Interviewer: How does a helical binder cover a stretch of greasy side chains with charged and polar ones scattered among them? That is the problem posed by this site on an integrase SAM-like N-terminal domain-containing protein from Acidobacteriota.

The target is: MPGQKLVEYLMPFLLHLAASGLTKKTIQKRVDNVWVLRAEIIRKFQETPRLRKKSVTEIINALLENDGPLLYHSDSEEQQRSFESTCRKLRRHLTDSSARPESTH

The starting design, an 87-residue minibinder, is: NRERLEREIREDERRLRRLRREYRRLRREMRAVEREMDEAGARGNWDEFFFFLNELLVLLFPLVFVVYDYYSTLRRIRRRRERIRRM

Backbone model:
């Protein structure tokens, strides 16, 4: 269920933004960047059928490894930097969610 | 004055109830789309799968802003209650 995994990764981050106290404009900008990331993920799956055999976790980690993919049609360095900033925040959020200490001796 | 703040709080409490209903409605819609997506995946129909995946992710937009509105309204209630307490 790779689509369910993608929602499991994106929705908590988006809800975190919604509850954050950030301005609506800032939240909208980051949500727009996640929307762009969504489109890149879907395009990657459509272009490379063998990725459908890999886990969604592997694919998301690969896409976020370099602060997100290069935006093919972006003519703006500012847009690319804003997108990369959101991708870093998403990666950070995913890492923090999975890095919670479970036990100590 | 106190009466105005109390009326505004009651209005915001009604707004919280409406926002909770809208959140539940969007989540129900998301679950329905997710079922269609999973069925398409089980059939190996990848075009249909990605169509429903996109529909599912589109629903996250209004969901985010329903949650934003909820917390904004909650903060407004807290501020008004604090003002009444200082009266």
């Amino acid at each position: 269920m790779p689509g369910q995994k993608l929602v499991e990764y994106l929705m908590p981050f988006l809800l975190h933004l919604a509850a954050s106290g950030l301005t609506k404009k800032t939240i909208q900008k980051r949500v727009d960047n996640v929307w762009v990331l969504r489109a890149e993920i879907i395009r990657k799956f459509q272009e490379t059928p063998r990725l459908r055999k890999k886990s969604v976790t592997e694919i998301i980690n690969a896409l976020l490894e370099n602060d997100g993919p290069l935006l093919y049609h972006s003519d703006s360095e500012e847009q690319q930097r804003s997108f990369e900033s959101t991708c870093r925040k998403l990666r950070r959020h995913l890492t923090d969610s999975s890095a919670r200490p479970e036990s100590t001796h | 004055n106190r009466e105005r703040l109390e009326r505004e709080i009651r209005e915001d409490e009604r707004r919280l109830r409406r926002l909770r209903r809208e959140y539940r409605r969007l989540r129900r819609e998301m679950r329905a789309v997710e079922r269609e997506m999973d069925e398409a995946g089980a059939r190996g129909n990848w075009d249909e799968f990605f169509f429903f995946l996109n529909e599912l992710l589109v629903l996250l937009f209004p969901l985010v802003f329903v949650v934003y509105d909820y917390y904004s309204t909650l903060r407004r209630i807290r501020r008004r209650r604090e003002r009444i307490r200082r009266m």

Designer: Every structure and binding outcome here comes from computation, not measurement. Swaps are always in the binder, and each mutant is compared with the parent, the best design so far.

Interviewer: In the binder's second helix, L57 rests against target L6 and R38. Is L57I predicted to outperform the parent?

Designer: No, it underperforms. Isoleucine keeps R38 but loses L6, perhaps because branching near the backbone shortens its reach.

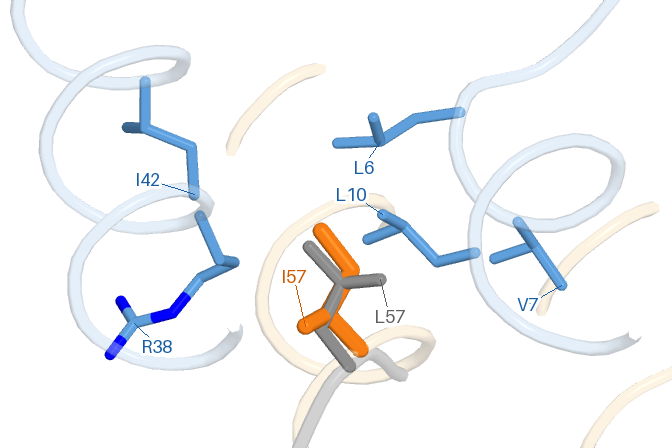
L57I near target L6, V7, L10, R38 and I42, with the old side chain gray, the new one orange and target residues blue. Each close-up shows one of several predicted models, with close polar atoms joined by dashes; the text follows the consensus of the predictions, so the two can differ.

Interviewer: In the first helix, R27 touches target M11 and E34 touches target Q4. What would you expect from R27A/E34S?

Designer: Weaker binding, likely. Alanine loses M11 and serine only grazes Q4. Shortening either side chain could be responsible.

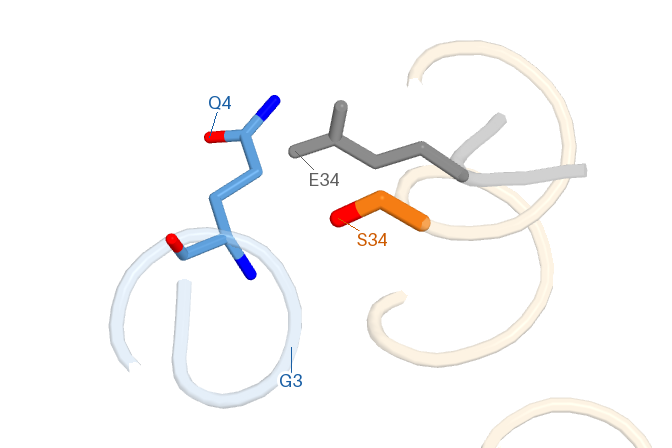
E34S beside target G3 and Q4.

Interviewer: E34A/V58M changes that Q4 contact and a second-helix valine lying against target W35. Is it predicted to bind better?

Designer: No, comparably. Alanine meets target G3 instead, and methionine keeps W35. Nearby contacts come and go, possibly balancing out.

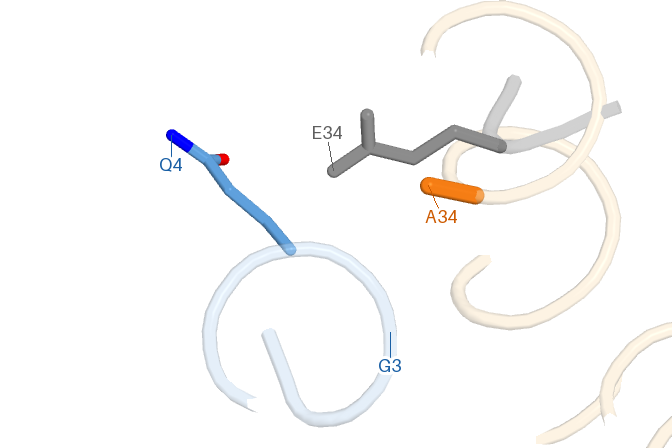
E34A beside target G3 and Q4.

Interviewer: Along the second helix, F65 covers target K24, I27 and Q28, and Y71 touches target A19. Does F65H/Y71E beat the parent?

Designer: No, it is predicted to fall short. Glutamate retains A19, while histidine only brushes Q28. I suspect the lost phenylalanine packing, though the swaps aren't separated.

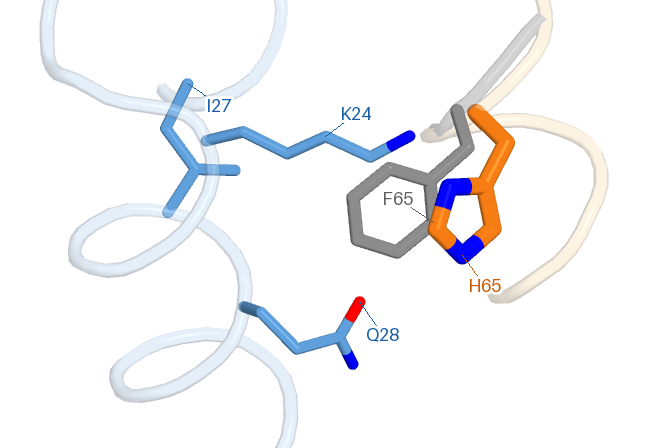
F65H near target K24, I27 and Q28.

Interviewer: On the same helix, Y68 sits against target A18, K24 and I27, and R75 skims target A19 and G21. What about Y68D/R75I?

Designer: Expect much weaker binding. The binder has no reliable modelled placement, so there are no new contacts to read. Trading a well-packed ring for a short, charged group is a plausible cause, but R75I may contribute.

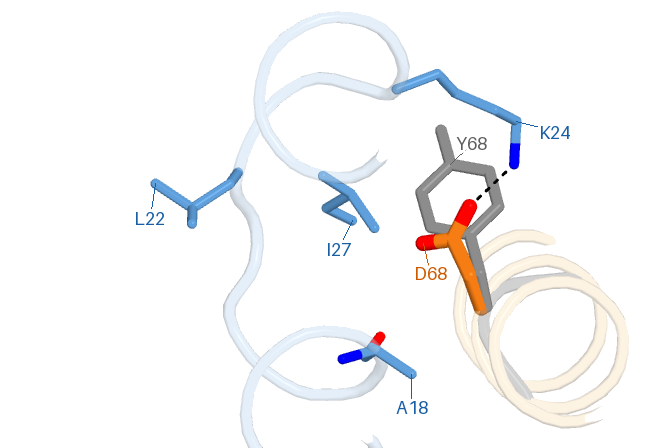
Y68D near target A18, L22, K24 and I27.

Interviewer: L60F/F65A changes a second-helix leucine on target M11 and L14, plus the ring on target K24, I27 and Q28. A better binder?

Designer: No, predicted worse. F60 adds target V7 and L10, but A65 holds nothing steadily, and binder Y68 loses target A18. Extra packing in one place apparently fails to cover losses elsewhere.

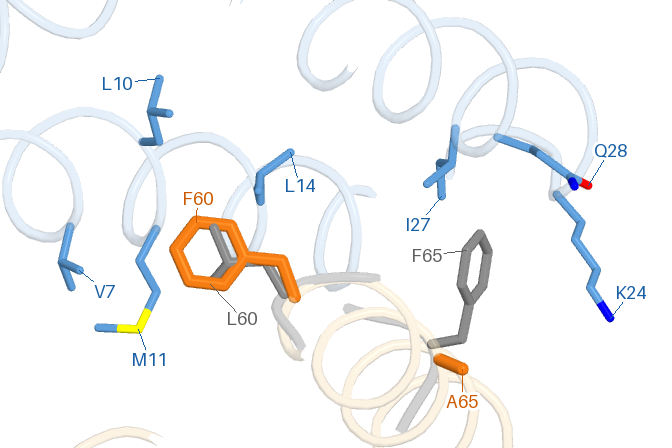
L60F/F65A among target V7, L10, M11, L14, K24, I27 and Q28.

Interviewer: E48, early in the second helix, has no lasting target contact. Does E48L outperform the parent?

Designer: No, they are predicted to perform alike. Leucine finds no partner either, so its greasiness presumably goes unused.

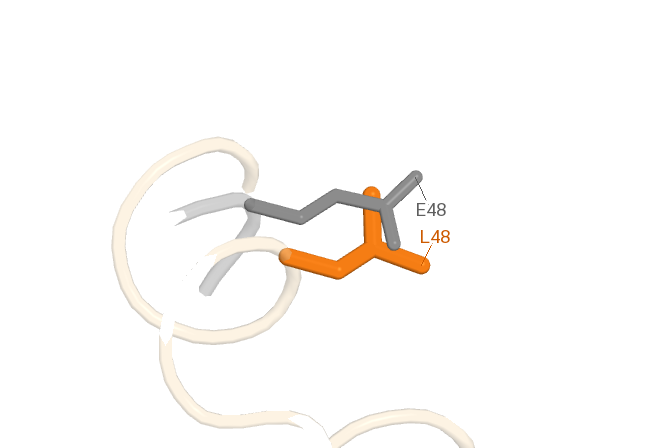
E48L, with no target residue close enough to show.

Interviewer: What would you expect from Y71F, at the contact with target A19?

Designer: Roughly unchanged binding. Phenylalanine still meets A19, suggesting the hydroxyl is dispensable.

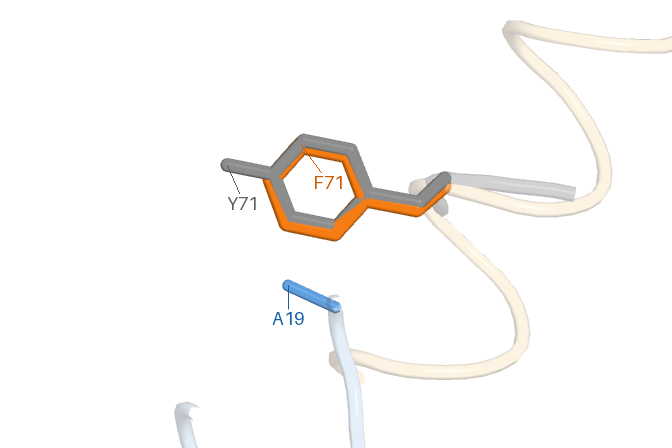
Y71F beside target A19.

Interviewer: L63E/Y71F pairs that swap with one at a second-helix leucine touching target M11 and L15. Is this the better binder?

Designer: No, predicted worse. F71 keeps A19, but glutamate holds only M11. Since Y71F alone makes little difference, the likely culprit is L63E, which puts charge against a nonpolar patch.

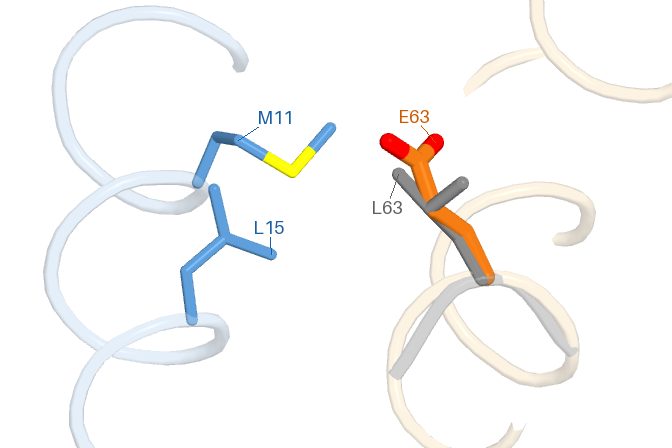
L63E beside target M11 and L15.

Interviewer: D38, in the first helix, touches target M1, and V58 touches target W35. Does D38N/V58M surpass the parent?

Designer: Yes, in the predictions, and it becomes the parent. Asparagine only grazes target M1 and Q4, and methionine stays on W35. These contacts don't explain the gain, and neither swap appears alone.

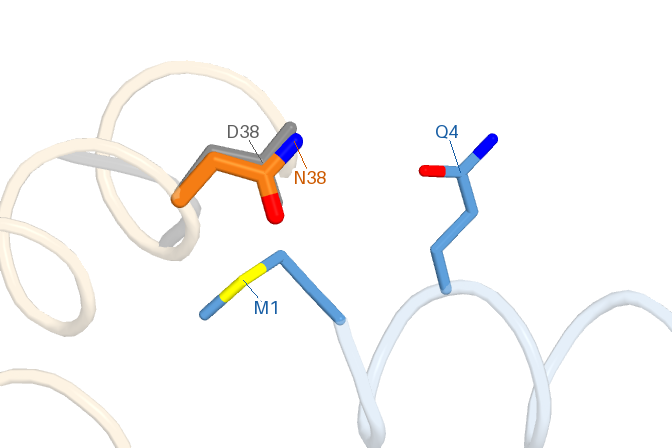
D38N near target M1 and Q4.

Interviewer: N54, in the second helix, hydrogen-bonds to target R38. What should N54I do?

Designer: Probably weaken binding. Isoleucine cannot make that bond and hardly reaches target I42, while binder L53 and L57 both lose target L6. The polar link may help seat this stretch.

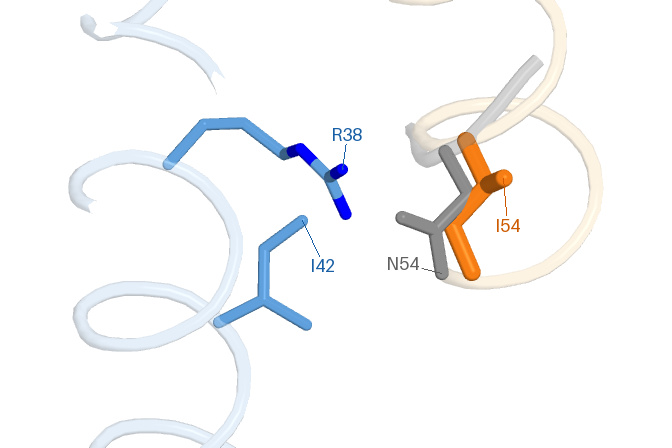
N54I near target R38 and I42.

Interviewer: Is Y71H, again at the contact with target A19, a better binder?

Designer: No, predicted comparable. Histidine keeps A19, so this position seems to accept various rings.

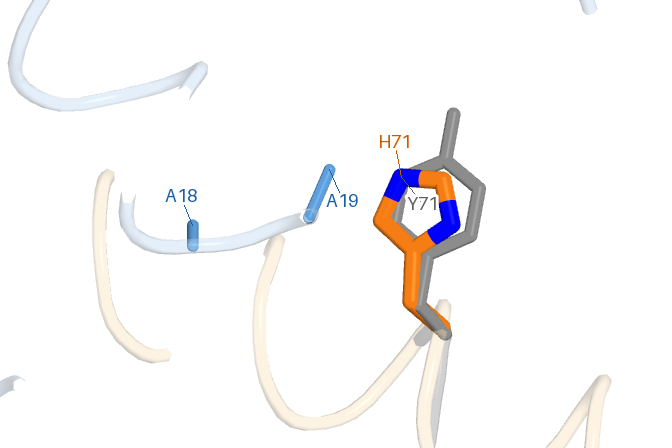
Y71H near target A18 and A19.

Interviewer: F49, near the start of the second helix, lies on target P2. Does F49Y outperform the parent?

Designer: Yes, it is predicted to, and it is carried forward. Tyrosine keeps P2, adds target M1 and hydrogen-bonds to the backbone of target G3. The hydroxyl probably helps by finding a partner while the ring stays packed.

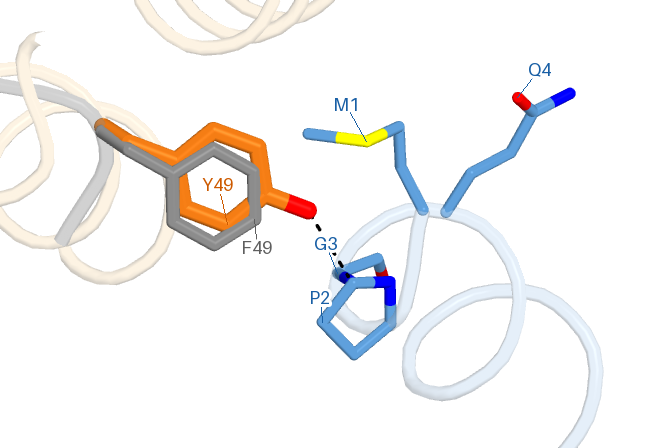
F49Y beside target M1, P2, G3 and Q4.

Interviewer: On that helix, W46 touches target M1 and R52, and L53 touches target G3 and I42. Your expectation for W46Q/L53W?

Designer: Far weaker binding, likely. Glutamine keeps R52 and bonds to its backbone, but loses M1. Tryptophan meets target L6, I41 and I42, while binder F50 loses target Q46. Crowding at 53 or the missing ring at 46 could be to blame.

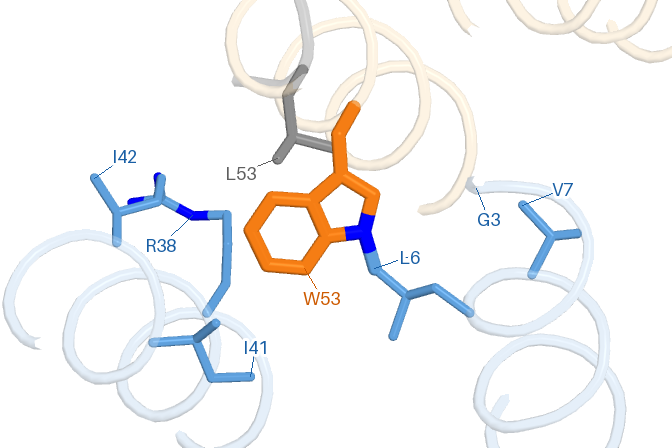
L53W among target G3, L6, V7, R38, I41 and I42.

Interviewer: L56, a turn further along, rests on target V7. Is L56H the better binder?

Designer: No, predicted worse. Histidine still touches V7, but binder W46 loses target M1 and binder Y49 loses target P2. A polar ring may suit valine poorly and unsettle the neighbors.

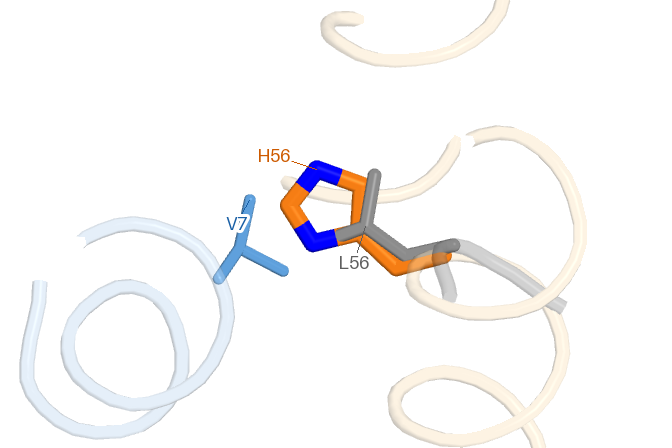
L56H beside target V7.

Interviewer: Does L53D, replacing the leucine on target G3 and I42, outperform the parent?

Designer: No, it is predicted to underperform. Aspartate forms a salt bridge with target R38, but the leucine's packing disappears, as do binder N54's bond to R38 and binder F50's contact with target F45. The ion pair seems to cost more than it returns.

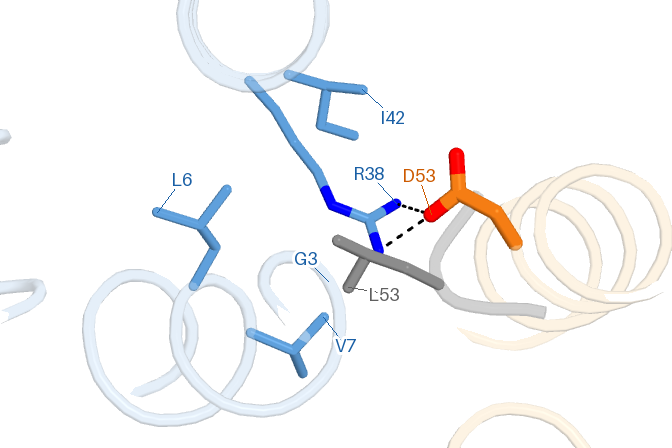
L53D near target G3, L6, V7, R38 and I42.

Interviewer: D12, in the first helix, makes no steady target contact. What would you expect from D12L?

Designer: About the same binding. Leucine also stays clear of the target, which presumably explains it.

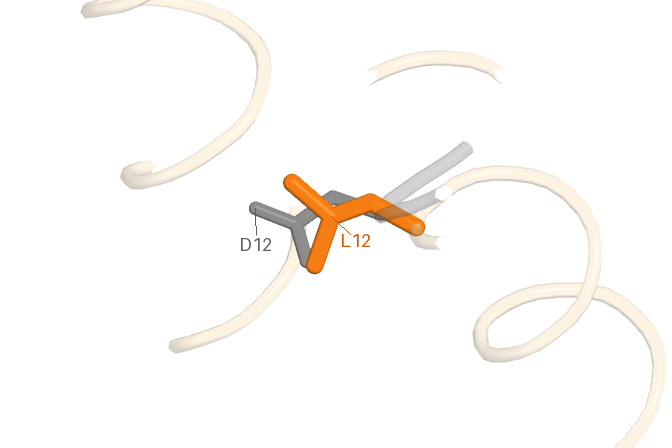
D12L, with no target residue near enough to show.

Interviewer: R20, also in the first helix, has no lasting target contact, while L57 touches target L6 and R38. Is R20E/L57W the better binder?

Designer: Yes, predicted better, and both swaps stay. E20 remains out of contact. Tryptophan keeps L6 and R38 and adds target V7, L10, L14 and W35. The broad ring probably fills space that leucine and isoleucine leave open, though a charge effect from R20E can't be excluded.

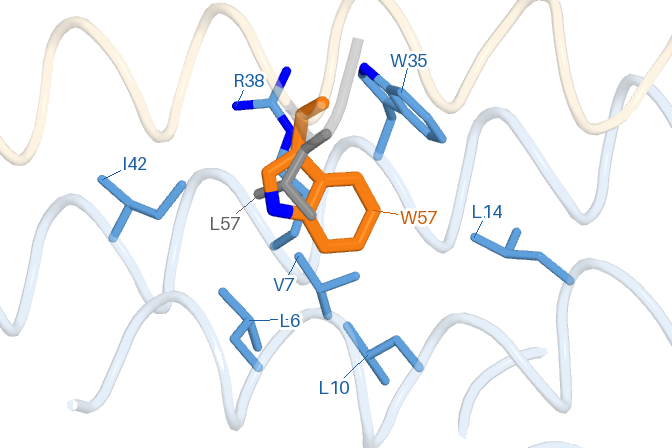
L57W among target L6, V7, L10, L14, W35, R38 and I42.

Interviewer: Which design is best overall?

Designer: That mutant, which differs from the start by R20E/D38N/F49Y/L57W/V58M. It is predicted to bind far better than the starting design, with a confidently modelled interface.

Its sequence is: NRERLEREIREDERRLRRLEREYRRLRREMRAVEREMNEAGARGNWDEYFFFLNELWMLLFPLVFVVYDYYSTLRRIRRRRERIRRM

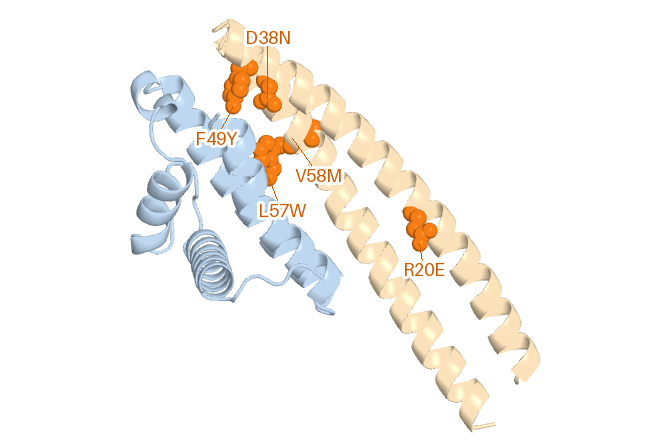
The final complex, with the target pale blue, the binder pale orange and side chains that differ from the start as orange spheres.

Interviewer: So what does this target want from a binder?

Designer: The predictions favor a long nonpolar face on the second helix. At its center, they favor tryptophan at 57, reaching from target L6 to W35, with leucines at 53, 56 and 63. At one end, tyrosine at 49 both packs and bonds to the target's backbone. Rings at 46, 65 and 68 look worth keeping, though that evidence comes from paired swaps, and 71 accepts several rings. Binder F50, L60, F61, V64 and V67 complete the modelled face.

The predictions argue against putting polar or charged groups in place of those leucines, even for a salt bridge. They also disfavor isoleucine for the asparagine at 54, although its bond to target R38 is absent from the final model. Adding grease at positions that miss the target, such as 12 and 48, brings no predicted gain.